Redesigning a minibinder against ribonuclease VapC

The target is ribonuclease VapC from Alphaproteobacteria.

Target sequence: MRFVVDASVAVSWCMQDEASAIADRAFDLSRIATAIVPAHWWFETRNALLVAVRRKRLELPRLESFLLQLNLVAIEIAPIPDDRSLITLAQRHRLTFYDAAYLELAQRERIELATLDKALARAAKSEDVALIA

Starting binder: MKYDFLIRYALRDPQNVLILRVSIEAKRNGVSDIDEILEELIEEGLDTSNPHAMRFFKALHEFLKAVGFSEEEYEAFLEKARAAQ

Predicted complex (target, then binder):
């Protein structure tokens, strides 16, 4: 069993500032499923957490311990997307290629997408990509 | 707690709770041999045909090699794992 997770969900797993039903469900699913991600997810997640540290919303030792604990999750980096599909999705939904890559991956693999990003969620619904809810 | 993600990851699955408790006890007692820990887990009811449990066990073993715990942290982990069983 596999699902796509974006950086917003992974950041929520670390920050825990507010309860998110979507992030909690993705967290529960990660125990019995592989999280599938585009390669930039690794950098996007880490950069978002580093920014949170610099803005004093997260302590550096908590960032370090979270990254160690994130290795408990089965995470697989997917092959790069087909350009034609990526361009179509990005143009149709006015997404960056970074965001469109999550949608393309979920569509290509016919698996659910976990995201807290409202624009990405709206695009997924439009493409009949199932969302973790 | 510093390792809150690990605790949350384990506590909603009985196999993972067993894995967490036995692995933490082993680390506290200086037992680092993965096969010895696995033998104890099997004796206590680990389902080795469960690929998710086996993946968690192997991932947890690697994680525990990378960290050190205070006695307070050991006690906190064990308290939570035992309460969940």
């Amino acid at each position: 069993m596999r699902f796509v997770v974006d950086a917003s969900v992974a950041v929520s797993w670390c920050m825990q500032d507010e309860a998110s039903a979507i992030a909690d469900r993705a967290f529960d699913l990660s125990r019995i499923a592989t999280a599938i991600v585009p390669a930039h997810w690794w950098f996007e997640t880490r950069n978002a957490l580093l920014v949170a540290v610099r803005r004093k919303r997260l302590e550096l030792p908590r960032l370090e311990s979270f990254l160690l604990q994130l290795n408990l999750v089965a995470i697989e980096i997917a092959p790069i997307p087909d350009d034609r599909s990526l361009i179509t999705l990005a143009q149709r939904h006015r997404l960056t290629f970074y965001d469109a890559a999550y949608l393309e991956l979920a569509q290509r693999e016919r698996i659910e997408l976990a995201t807290l990003d409202k624009a990405l969620a709206r695009a997924a619904k439009s493409e009949d990509v199932a969302l973790i809810a | 707690m510093k390792y809150d993600f690990l605790i949350r990851y384990a506590l909603r699955d009985p196999q993972n709770v067993l894995i967490l408790r036995v692995s933490i006890e082993a680390k506290r007692n200086g037992v680092s041999d993965i096969d010895e820990i696995l033998e104890e887990l099997i004796e206590e009811g680990l389902d080795t045909s469960n690929p998710h449990a086996m993946r968690f066990f192997k991932a947890l073993h690697e994680f525990l090699k990378a960290v050190g715990f205070s006695e307070e942290e050991y006690e906190a982990f064990l308290e939570k794992a035992r309460a969940a069983q």

Every structure and binding effect described here is a computational prediction, not a measurement.

1. F5I+R8K was predicted to bind far less tightly than the starting design. In the binder's first helix, F5 had lain against target W13, F27, F66, Q69 and V73, and R8 against F27. The variant had no reliable placement. Isoleucine may have filled that aromatic patch poorly, but the two swaps could not be separated.

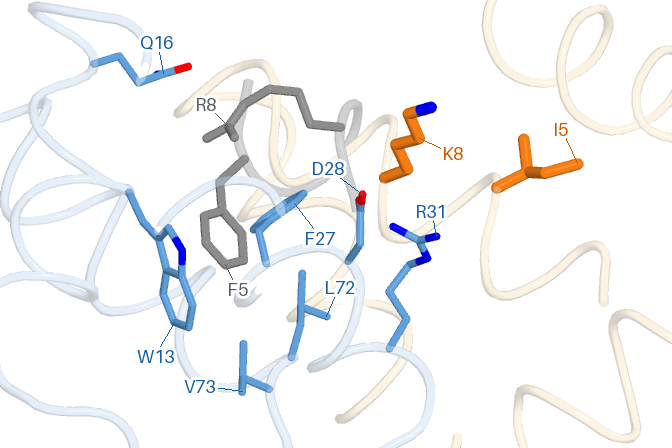
F5I+R8K overlaid on the earlier pose near target W13, F27 and V73, with old side chains gray, new ones orange and target residues blue. Here and below, any dashes link polar atoms that lie close in one sampled model; the text follows the consensus of the predictions, so the two can differ.

2. L41A+A59K improved predicted binding and became the best design so far. Binder position 41, in helix 3, made no lasting target contact either way, and position 59, in helix 4, still rested on target L72. Binder F5 and Y9 now also reached L72, though Y9 lost a hydrogen bond to the target S30 backbone. Neither swap's own contacts explained the gain.

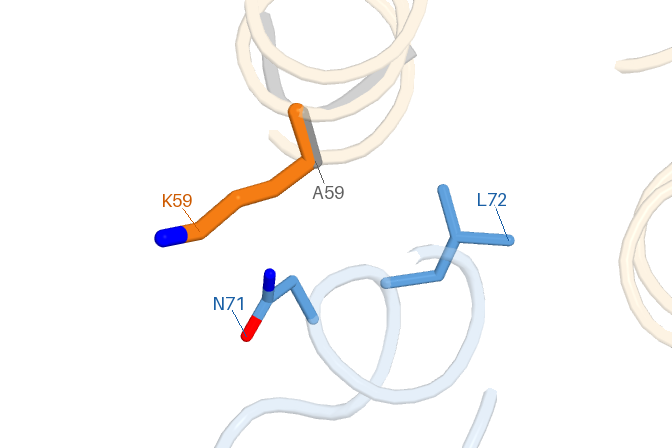
A59K beside target N71 and L72.

3. With L6Y+D13E+H52R, the modelled association was far weaker than in the best design so far. Binder L6 had packed against target Q69 and L72, D13 had grazed R31, and H52 had leaned on I32. No convincing pose emerged. Extra bulk at 6 or 52 could have crowded the interface.

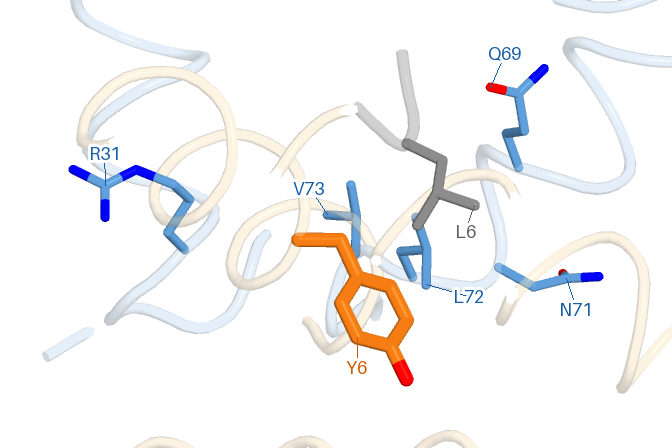
L6Y overlaid on the earlier pose near target Q69 and L72.

4. The prediction put Y3N+F56L far below the best design so far. Asparagine in the binder's N-terminal loop only brushed target Q69, where tyrosine had packed. L56 in helix 4 kept its contact with target L72, but binder F5 and Y9 lost theirs. Removing two rings probably thinned the packing along this target helix.

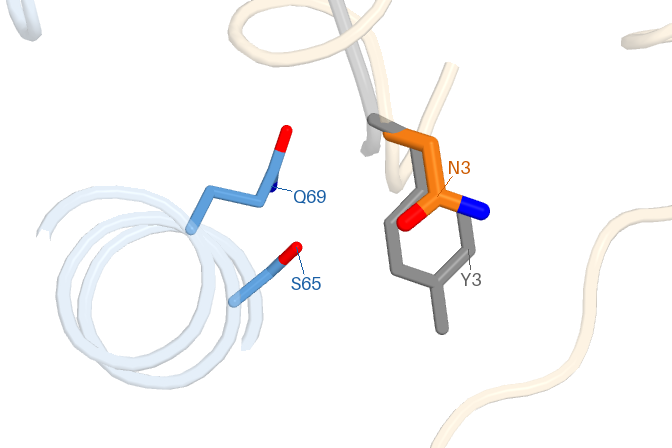
Y3N beside target S65 and Q69.

5. R55N was expected to bind much less tightly than the best design so far. From helix 4, the arginine had hydrogen-bonded to the backbone of target L72 and V73 and packed on A74. Asparagine made only glancing contact, apparently too short to do that job in this setting.

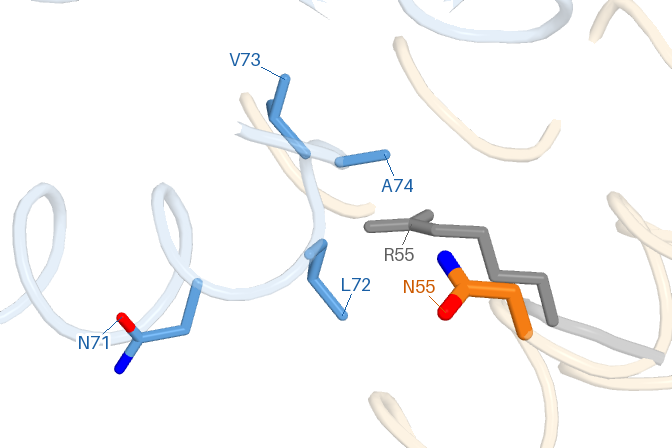
R55N beside target L72, V73 and A74.

6. D13T+K59E brought a large loss in predicted binding. T13, in a binder loop, gained a hydrogen bond to target R31, but E59 scarcely reached target L72, and binder F5 and Y9 each lost a contact there too. A carboxylate may be a poor neighbour for that leucine, though K59E was not tested alone.

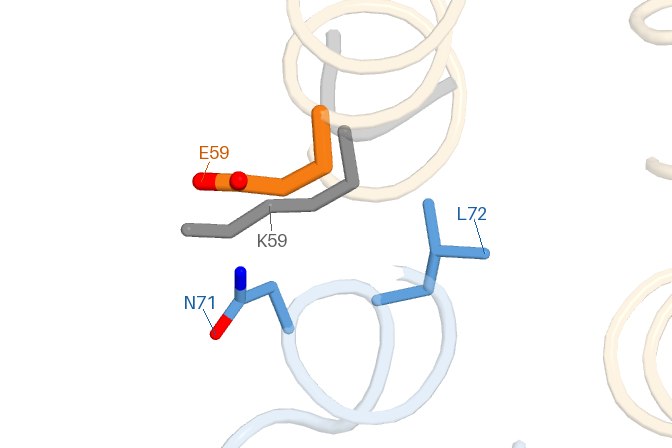
K59E beside target N71 and L72.

7. In Y9M+D13Y, the computed association was far weaker than in the best design so far. Binder M9 packed against target F27, R31 and L72, but with no hydroxyl it gave up tyrosine's hydrogen bond to the L72 backbone. Binder Y13 settled on target R31 and I32, while R8 lost its bond to target Q16. The added packing seemingly could not cover the polar losses.

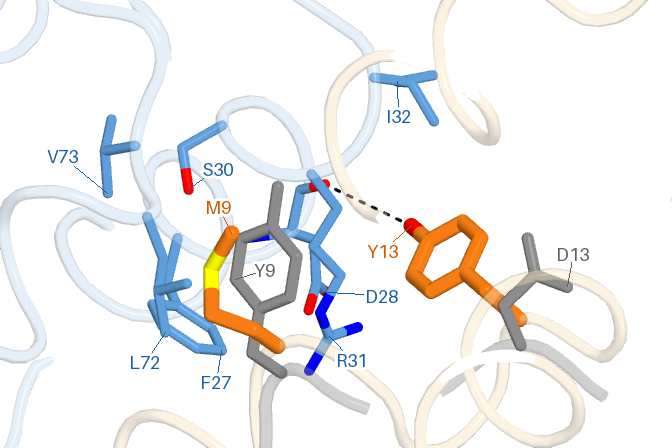
Y9M+D13Y near target F27, R31, I32 and L72.

8. Modelling placed Y3F+L6R+R55M well below the best design so far, by a large margin. The variant found no dependable pose. It put a charge where binder L6 had met target L72, removed the R55 group that bonded to the target backbone, and took the hydroxyl off Y3. Any of these could have contributed.

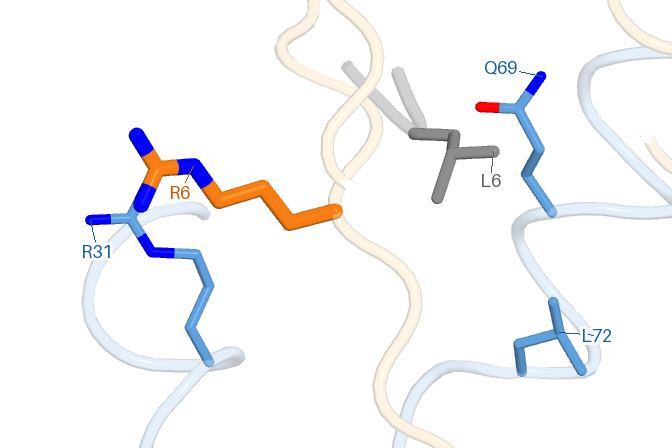
L6R near target R31, Q69 and L72.

9. L6Y+R55S was predicted to bind far less tightly than the best design so far. Again the placement was uncertain. Tyrosine may have been too large for leucine's seat against target Q69 and L72, and serine has little of the reach that took binder R55 to the target backbone.

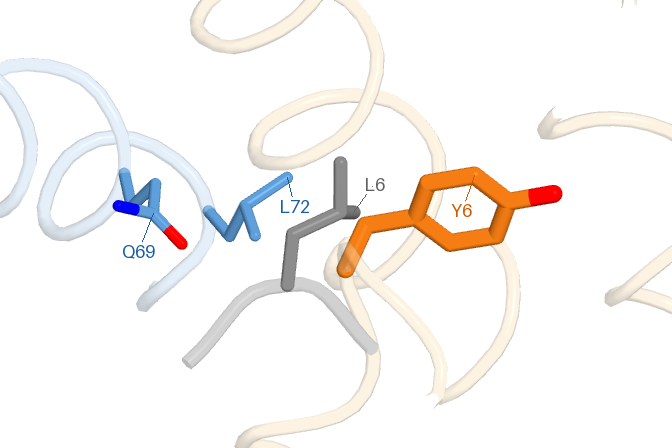
L6Y overlaid on the earlier pose beside target Q69 and L72.

10. E39R+H52V+R55N improved predicted binding and was carried forward. Binder position 39, in helix 3, stayed clear of the target. Where H52 had packed only on target I32, valine nestled against R31, I32, A33 and A74. Binder N55 now bonded to the target L72 backbone, and Y9 regained its bond to S30. Since R55N alone had lost badly, its partners presumably made the difference, with compact, nonpolar V52 the likelier cause.

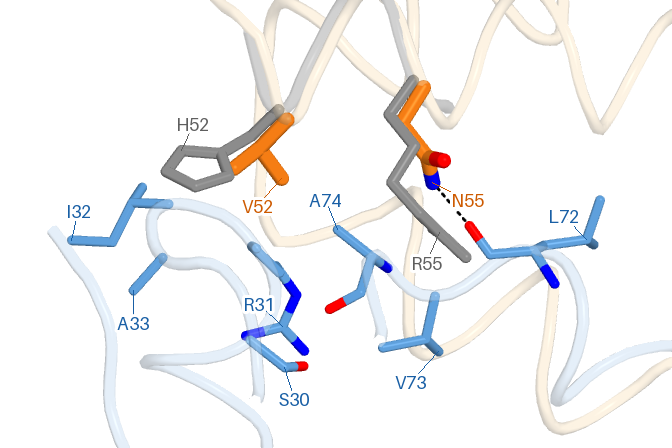
H52V+R55N near target R31, I32, A33, L72 and A74, with the old binder overlaid on the new pose.

11. With R8I, the modelled association was far weaker than in the best design so far. Binder R8 had been hydrogen-bonding to target Q16 and the W13 backbone while lying on F27. Isoleucine's side chain can make neither bond, which plausibly explains why no trustworthy pose remained.

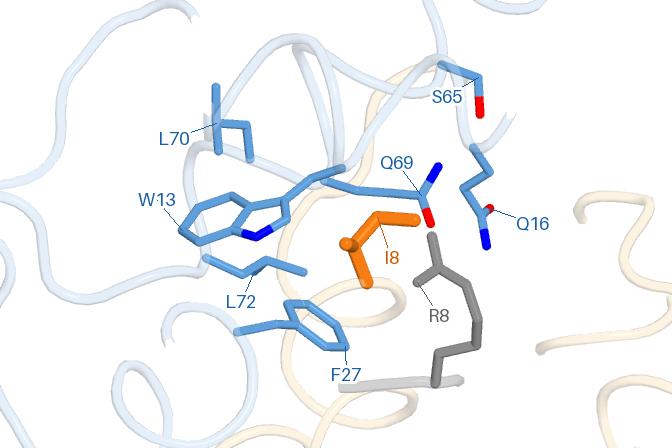
R8I overlaid on the earlier pose near target W13, Q16 and F27.

12. The prediction put N16Y above the best design so far, and it was kept. The asparagine, in binder helix 2, had hardly reached target R31. Tyrosine packed against that residue and hydrogen-bonded to its backbone, as binder N50 now did too. The long ring and its hydroxyl apparently bridged the gap, outweighing the loss of binder N55's bond to target L72 and R8's to R31.

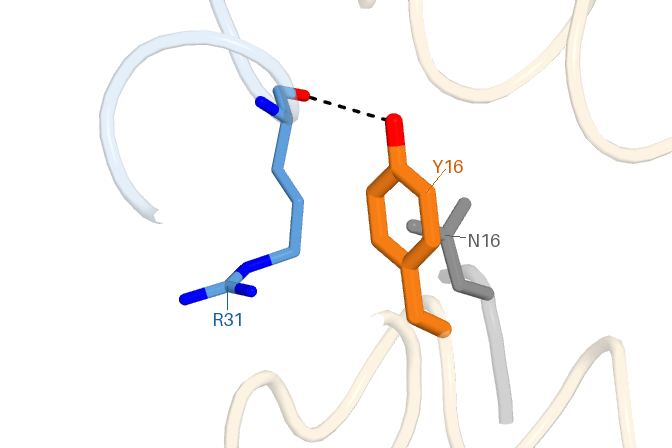
N16Y beside target R31.

13. R8K+V52L was expected to bind less tightly than the best design so far. Binder K8 stayed on target F27 but lost the bonds to W13 and Q16, suggesting that charge alone could not replace arginine's forked guanidinium group. Binder L52 kept target I32 and A33 but let go of R31, so either swap may have hurt.

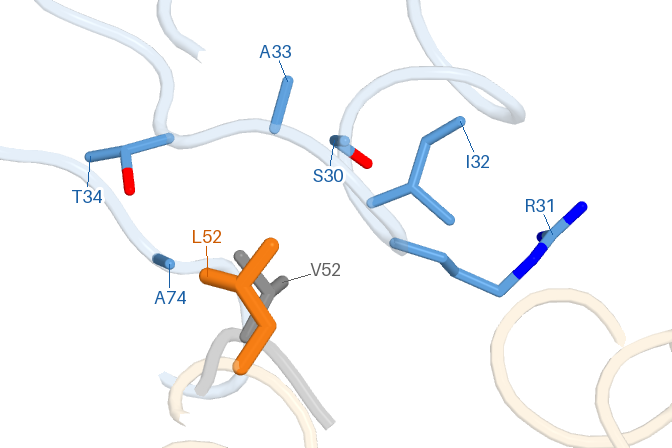
V52L near target R31, I32 and A33.

14. F5D+N50K+L60I cost predicted binding. Binder D5 bonded to target Q16 and Q69 and formed a salt bridge with R62, but abandoned F27, F66, L70 and V73, while binder R8 lost its bonds to target W13 and Q16. K50, in a binder loop, dropped the link to target R31, and I60 in helix 4 gained packing on L72. The new polar contacts were probably a poor trade for a buried ring.

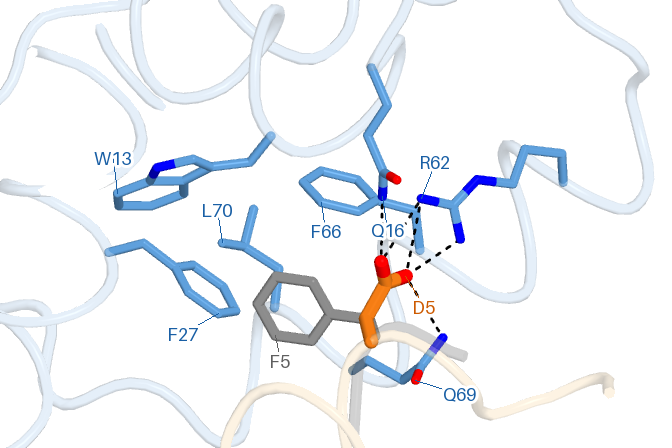
F5D among target Q16, F27, R62, F66, Q69 and L70.

15. In R8Y, the computed association was weaker than in the best design so far. Tyrosine still lay on target F27 but made neither of arginine's bonds to W13 and Q16. As with lysine, covering F27 did not appear to be enough.

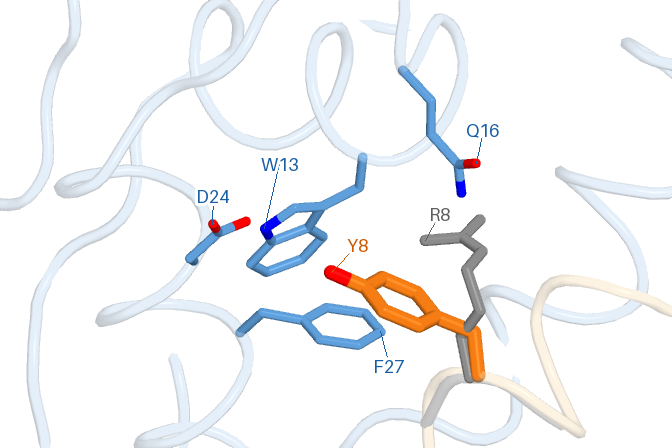
R8Y near target W13, Q16 and F27.

16. Modelling placed L6S far below the best design so far. Binder L6 had packed on target L72 while its backbone bonded to Q69, and the serine variant had no credible pose. Serine could in principle keep a backbone bond, so the missing nonpolar side chain was the likely problem.

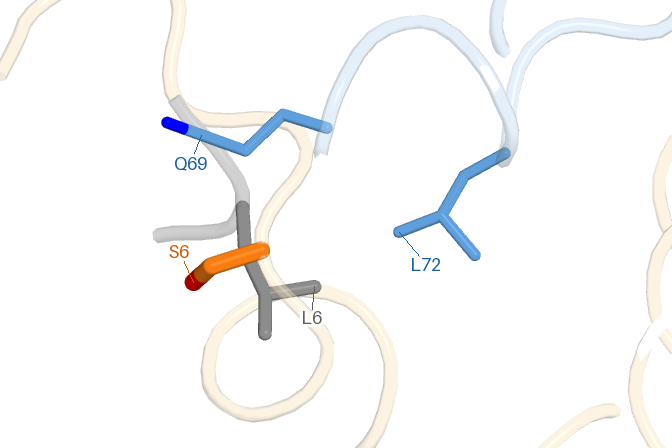
L6S beside target Q69 and L72.

17. Y3H+F56Y was predicted to bind less tightly than the best design so far. Binder H3 only skimmed target Q69, as asparagine had in round 4, whereas Y56 still packed on target L72. That pointed toward position 3, although the added hydroxyl at 56 could not be excluded.

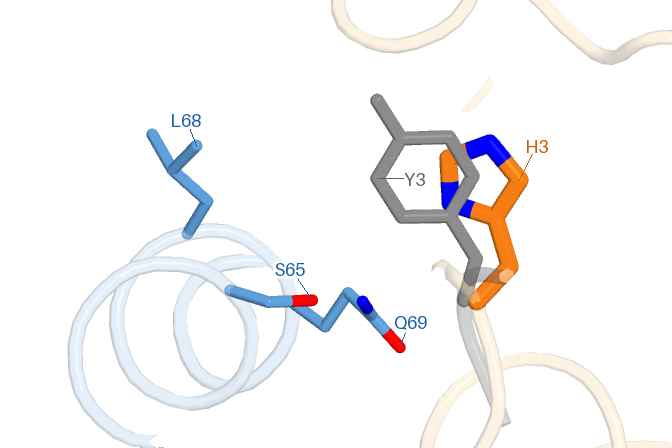
Y3H near target S65, L68 and Q69.

18. K59A left predicted binding about the same, so the lysine stayed. Alanine packed on target L72 just as lysine had. The charge therefore seemed dispensable by this stage, and the gain in round 2 may have come from L41A or depended on the earlier background.

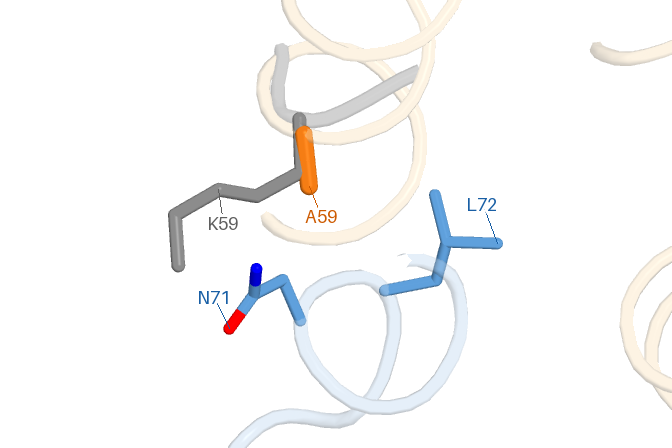
K59A beside target N71 and L72.

The best design overall came from round 12 and carried E39R+L41A+H52V+R55N+A59K+N16Y. It was predicted to bind far better than the starting design, with a confidently modelled interface.

Final binder: MKYDFLIRYALRDPQYVLILRVSIEAKRNGVSDIDEILREAIEEGLDTSNPVAMNFFKKLHEFLKAVGFSEEEYEAFLEKARAAQ

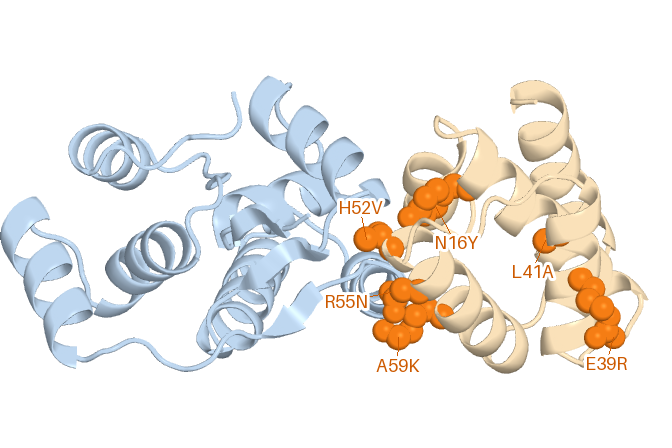
The whole final complex, with the target pale blue, the binder pale orange and side chains that differ from the start as orange spheres.

For this target, the predictions favor a nonpolar centre with well-placed hydrogen bonds around it. The binder's first helix carries much of the interface: phenylalanine at 5 against target F27, F66, L70 and V73, leucine at 6 against L72, and both backbones bonded to Q69. Arginine is preferred at 8, where it reaches target W13 and Q16. Binder F56 and F63 help cover target L72, and Y3 rests on Q69.

Along target S30 to A33, the models favor tyrosines at binder 9 and 16, which both pack and bond to the backbone, with N50 adding a bond and a compact valine at 52. Of these, only Y16 was tested by itself. Position 59 accepts alanine or lysine, and asparagine at 55 was tolerated only alongside V52 and R39.

The predictions argue against serine at 6, isoleucine or tyrosine at 8, and shortening R55 in isolation. More tentatively, since these swaps came in combinations, they disfavor replacing the rings at 3, 5 or 9, tyrosine or arginine at 6, lysine at 8, and glutamate at 59.